The target is a bacterial lipoyl-binding domain-containing protein.

Target sequence: MPSLGETVDEGKVVKWLKKVGDEIKEGDILCEVETDKTAAEIPSTVNGKLTEIIAQEGDTIPVGGKIATVE

Starting nanobody, numbered sequentially: QVQLVESGGGVVQAGGSLRLSCAASGSVSGIIEMAWYRQAPGNVRRLVAAINSSGSSINYEDSVRGRFTISRDNAENTVSLQMNSLKPEDTAIYYCNVLHVSRYDGGLYYSWGQGTQVTVSS

All structures here are computer models, and their effects on binding are predicted rather than measured.

## Mutant 1: S29K and G30F

The starting nanobody is the first template, the design to beat. Its CDR1 residues S29 and G30 only graze target P43 and T45, with S29 also near target E26. What do S29K and G30F do?

Prediction: They are expected to impair binding. K29 forms a salt bridge with target E26 and F30 rests against target E26, G27 and P43, but binder R103 and L108 lose packing, which may outweigh the gains.

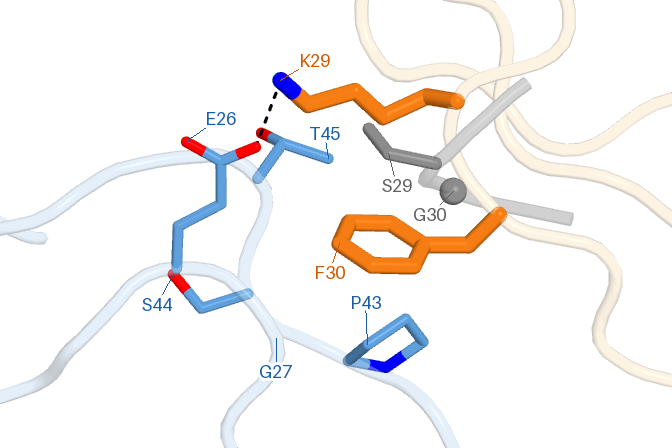
S29K and G30F beside target E26, P43 and T45, with old side chains gray, new ones orange and target residues blue. In every panel, a dashed line is a polar contact in that particular model; a bond that most other predictions lack is treated as absent in the text.

## Mutant 2: I51Y and D105N

I51 in CDR2 skims target T38, and D105 in CDR3 skims target K66. How do I51Y and D105N fare?

Prediction: Modelled binding is greatly impaired. Both new residues stay just as peripheral, so the contacts do not explain the loss.

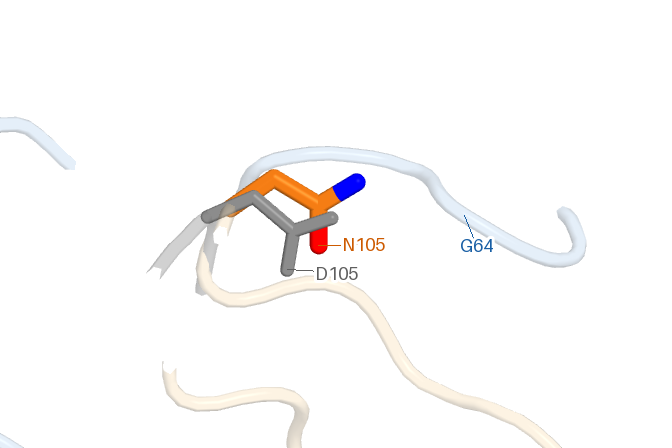
D105N near target G64.

## Mutant 3: E33S and S54R

E33 in CDR1 forms a salt bridge with target K37 and hydrogen bonds with target T35 and T38. S54 in CDR2 brushes target E41. What follows from E33S and S54R?

Prediction: The pair is predicted to impair binding severely. R54 gains a salt bridge with target E41, but S33 hardly reaches target T38. Serine is probably too short, and lacks the charge, to replace the glutamate's network.

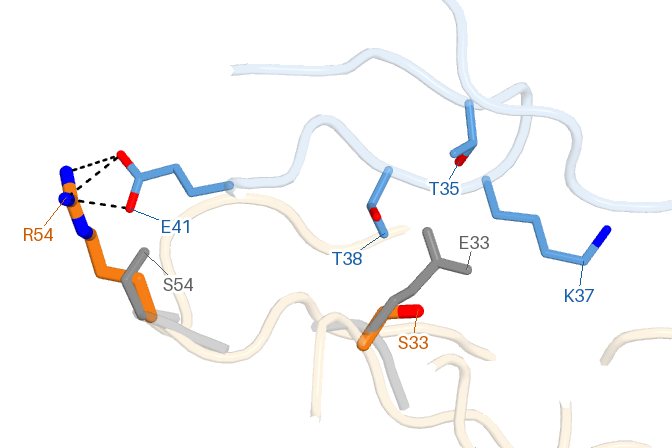
E33S and S54R with target T35, K37, T38 and E41.

## Mutant 4: G106L and Y110F

In CDR3, G106 lies loosely along target G65 to I67, while Y110 hydrogen-bonds to target K37 and leans on target V63. What about G106L and Y110F?

Prediction: Computed binding improves, and this becomes the template. L106 packs against target V46 and V70 and forms a backbone hydrogen bond with target I67. F110 gives up the bond to target K37 but still meets target V63. Covering hydrophobic surface with leucine is a plausible reason, though neither mutation is tried alone.

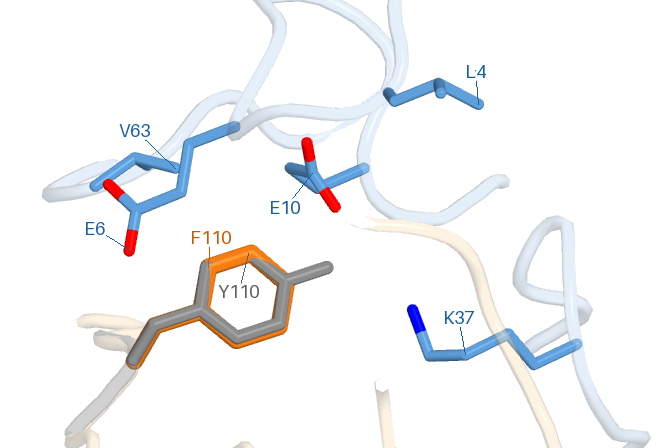
Y110F among target E10, K37 and V63.

## Mutant 5: N59G and Y109R

N59 in CDR2 hydrogen-bonds to the backbone of target K37, and Y109 in CDR3 lies against target G64. How does the template respond to N59G and Y109R?

Prediction: Binding is predicted to be impaired. Glycine has no side chain to make the hydrogen bond, and R109 only grazes target V63. Either lost contact could be responsible.

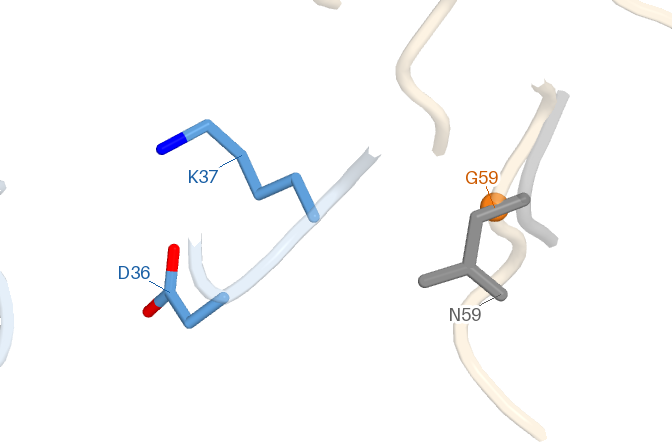
N59G beside target D36 and K37.

## Mutant 6: A50V and N52W

In CDR2, A50 sits against target K37, while N52 bonds to the backbone of target A39 and touches target A40. What happens with A50V and N52W?

Prediction: They are expected to impair binding heavily. The model finds no reliable placement, so new contacts cannot be read. Larger side chains may crowd this closely fitted region.

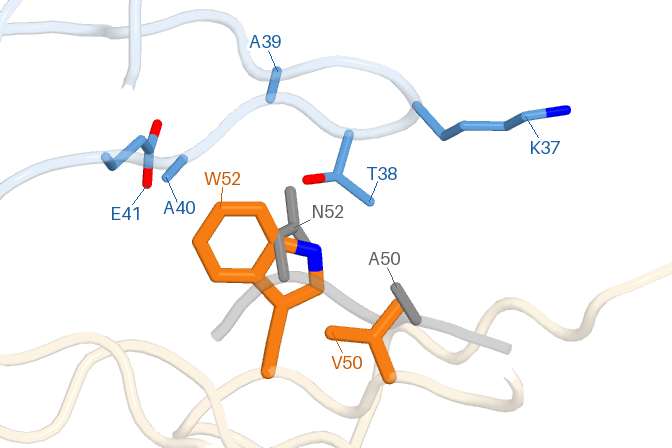
A50V and N52W along target K37 to E41.

## Mutant 7: S29R and S57T

S29 now hydrogen-bonds to target E26. S57 in CDR2 rests on target A39 and bonds to its backbone. What is the effect of S29R and S57T?

Prediction: This mutant impairs modelled binding. R29 makes a salt bridge with target E26, while T57 lies against target T38 without the bond to target A39. Threonine keeps a hydroxyl, but its branch may hinder that bond.

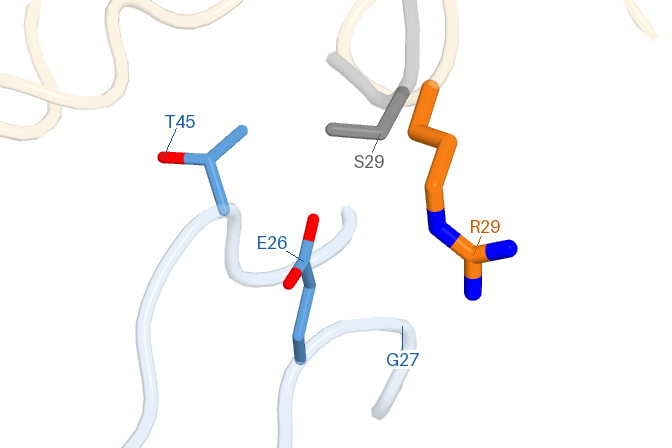
S29R near target E26, G27 and T45.

## Mutant 8: V28T and G107T

V28 in CDR1 has no lasting target contact, and G107 in CDR3 skims target G65 and K66. Where do V28T and G107T lead?

Prediction: They are predicted to improve binding, and both enter the template. T28 remains out of contact, whereas T107 packs against target G64. Neighbouring L106 also reaches target L30 and A68, and the D105 backbone bonds to target T45. A better seated CDR3 is the likely explanation.

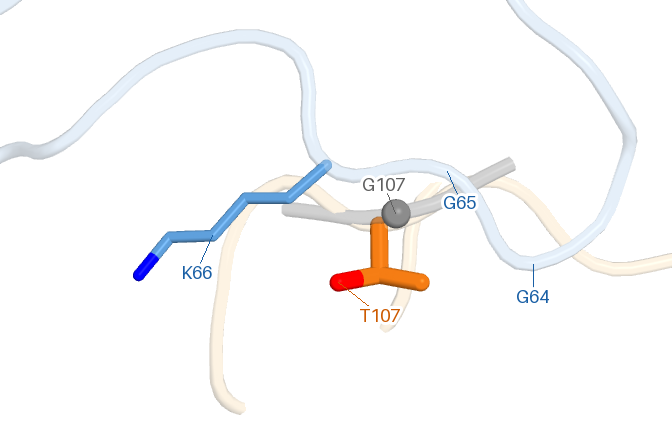
G107T beside target G64, G65 and K66.

## Mutant 9: S29Y and T107G

S29 bonds to target E26, and T107 rests on target G64. What comes of S29Y together with T107G, a return to glycine?

Prediction: The combination is expected to impair binding. Y29 packs along target E26, G27 and T45, but G107 makes little contact, and the recent gains at binder D105 and L106 vanish. This supports the idea that a side chain at 107 helps position the loop.

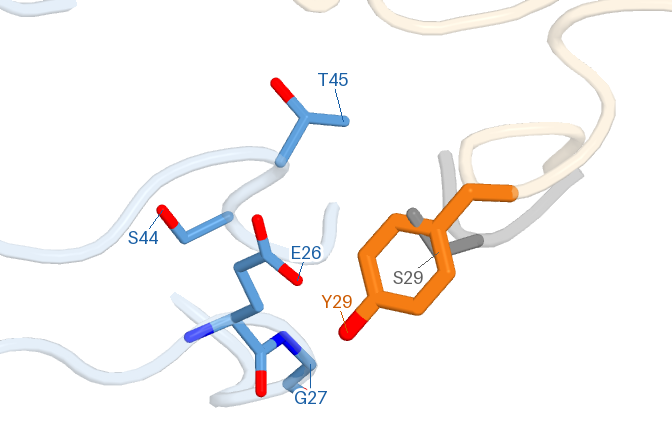
S29Y with target E26, G27 and T45.

## Mutant 10: S57I and D105G

S57 bonds to the backbone of target A39, and the D105 backbone bonds to target T45. How do S57I and D105G compare?

Prediction: Computed binding is strongly impaired. I57 packs against target T38 and A39, but both hydrogen bonds disappear. Isoleucine has no polar group to offer, and glycine may loosen CDR3.

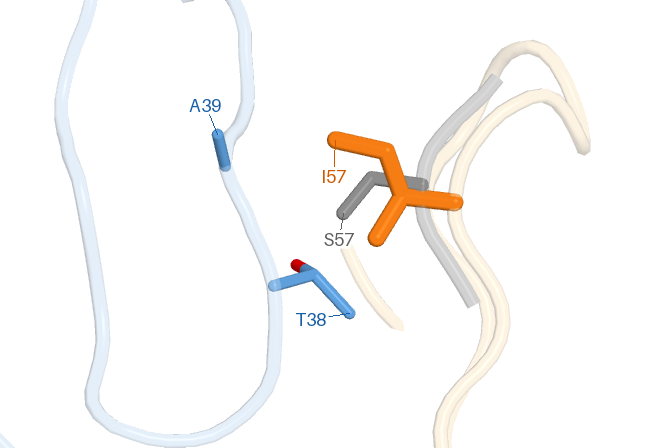
S57I against target T38 and A39.

## Mutant 11: S29F and S57P

The template's S29 and S57 hydrogen-bond to target E26 and A39, respectively. What do S29F and S57P bring?

Prediction: A large impairment of binding is predicted. F29 lies against target E26 and T45, but P57 has no stable contact, and binder E33 loses its salt bridge to target K37 and its side-chain bond to target T38. Proline may distort CDR2 enough to unsettle this whole patch.

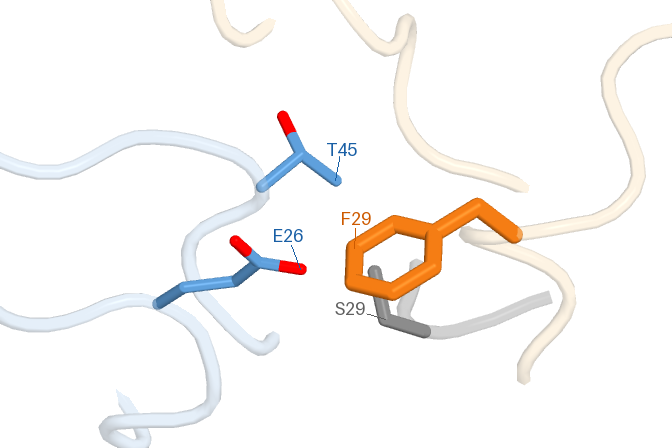
S29F beside target E26 and T45.

## Mutant 12: S102G and F110E

In CDR3, the S102 backbone bonds to target T45, and F110 packs against target D9 and V63. What changes with S102G and F110E?

Prediction: Modelled binding improves, so both are carried forward. G102 keeps the backbone bond, and E110 still touches target V63. Binder A35 now meets target K37 and binder V101 meets target P43, although D105 loses its bond to target T45. The glutamate may complement the nearby target K37, but no salt bridge appears, and the cause is uncertain.

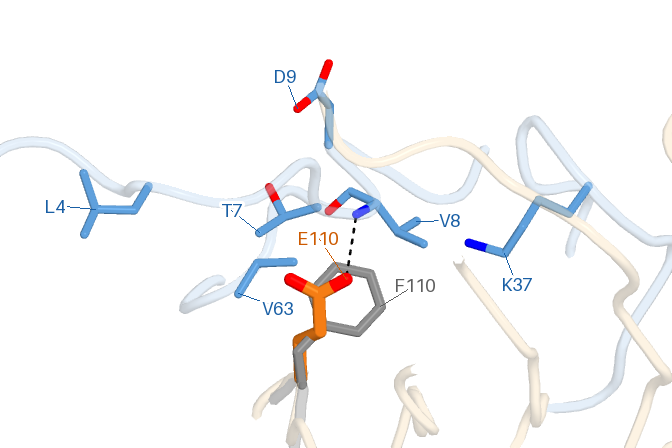
F110E among target D9, K37 and V63.

## Mutant 13: I32M and R103M

I32 in CDR1 packs against target I42, while R103 in CDR3 only brushes target T45 and V46. What do I32M and R103M do?

Prediction: Binding is predicted to be about unchanged, and the template stays. M32 touches target A40 as well as I42, and M103 remains marginal. Methionine seems to supply similar hydrophobic packing at 32.

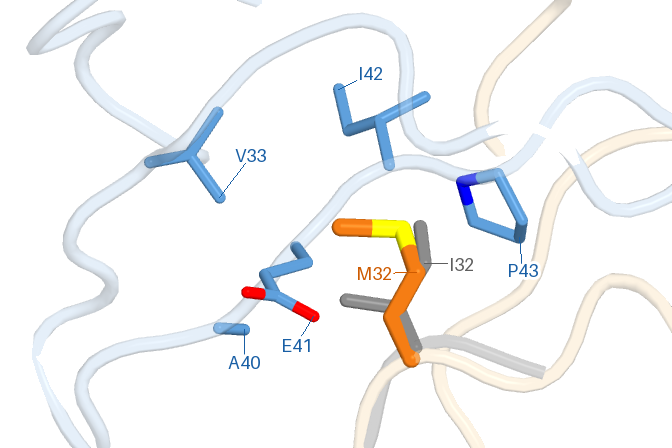
I32M near target A40, I42 and P43.

## Mutant 14: L106F and T107M

L106 nestles among target L30, S44, V46, A68 and V70, and T107 touches target G64. How do L106F and T107M fare?

Prediction: Computed binding holds about level, so neither is kept. F106 retains most of leucine's partners and the backbone bond to target I67, while M107 shifts to target G65 and K66. The site apparently accepts larger hydrophobic residues without rewarding them.

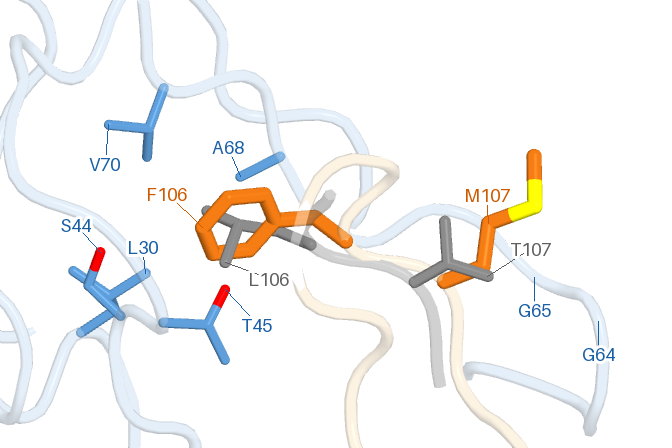
L106F and T107M with target L30, G64, G65 and V70.

## Mutant 15: D105Y and L106F

D105 now only skims target T45 and V46, while L106 fills its hydrophobic site and bonds to the backbone of target I67. What about D105Y with L106F?

Prediction: Little change in binding is expected, and the template stands. Y105 packs against target K66 and T69 and makes backbone bonds with target I67 and A68. F106 loses its own bond to target I67, so the loop seems to trade contacts evenly.

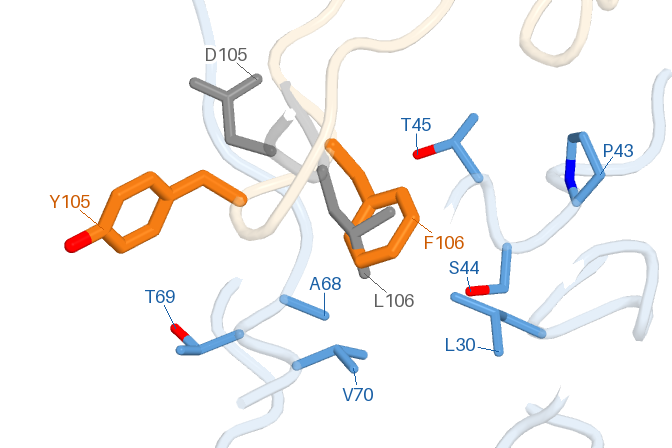
D105Y and L106F near target L30, A68, T69 and V70.

## Mutant 16: S57N and G102L

S57 bonds to the backbone of target A39, and G102 to target T45. What results from S57N and G102L?

Prediction: Modelled binding stays much the same, and neither is adopted. Both hydrogen bonds survive. Unlike threonine, isoleucine and proline, N57 preserves the link to target A39, suggesting that this bond matters. The bond at 102 uses the binder's backbone, which may explain its tolerance.

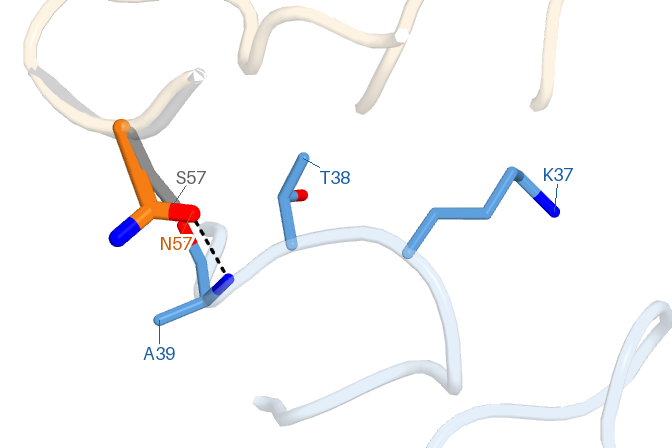
S57N alongside target K37, T38 and A39.

## Mutant 17: S29Y and L106F

S29 bonds to target E26, and L106 packs around target L30, V46 and V70. How do S29Y and L106F work together?

Prediction: They are predicted to leave binding essentially unchanged. Y29 only grazes target E26 and P43, while F106 again occupies leucine's site. The S29 hydrogen bond thus seems dispensable, and the loss in mutant 9 more likely came from T107G.

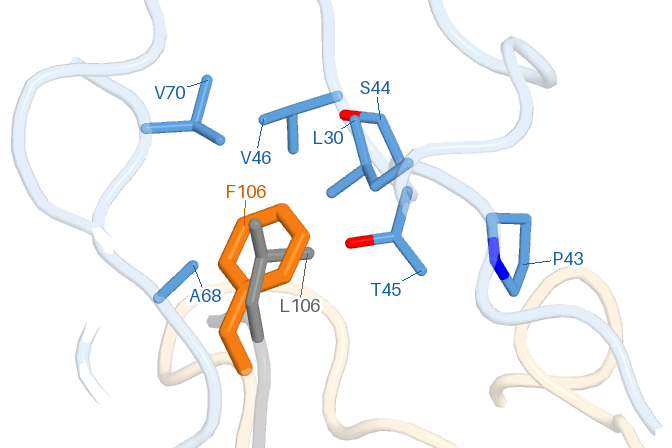
L106F among target L30, V46, A68 and V70.

## What the predictions favor

The best design is mutant 12, which carries V28T, S102G, G106L, G107T and Y110E and is predicted to bind far better than the start, with a confidently modelled interface.

Final sequence: QVQLVESGGGVVQAGGSLRLSCAASGSTSGIIEMAWYRQAPGNVRRLVAAINSSGSSINYEDSVRGRFTISRDNAENTVSLQMNSLKPEDTAIYYCNVLHVGRYDLTLYESWGQGTQVTVSS

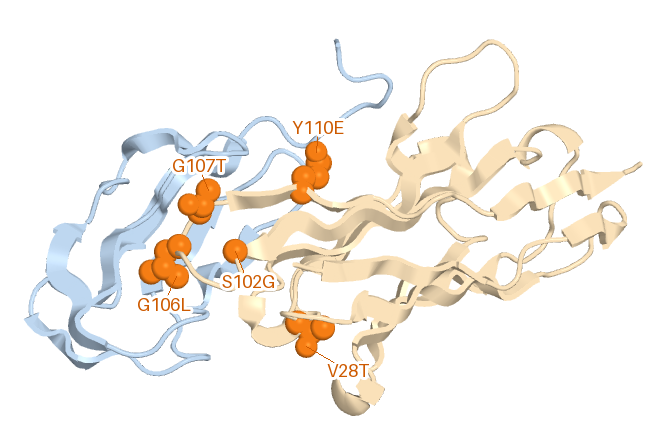
The whole final complex, with the target pale blue, the binder pale orange and side chains that differ from the start as orange spheres.

Because mutations come in pairs, individual roles are inferred. Around target T35 to A39, the predictions favor a close polar fit: binder E33 pairing with target K37, a small residue at binder 50, and compact hydrogen-bonding side chains at binder 52, 57 and 59. Serine or asparagine suits 57.

At target L30, V46 and V70, they favor leucine or phenylalanine at binder 106, supported by threonine or methionine at 107 and by CDR3 backbone bonds to target T45, G64, G65 and I67. Binder 32 and 108 supply further hydrophobic packing, while 110 needs no aromatic ring.

The predictions argue against shortening binder E33, adding bulk at 50 and 52 together, placing threonine, isoleucine or proline at 57, or returning 107 to glycine. New salt bridges to target E26 or E41 appear only in mutants with weaker predicted binding, so they look like a poor trade for established contacts.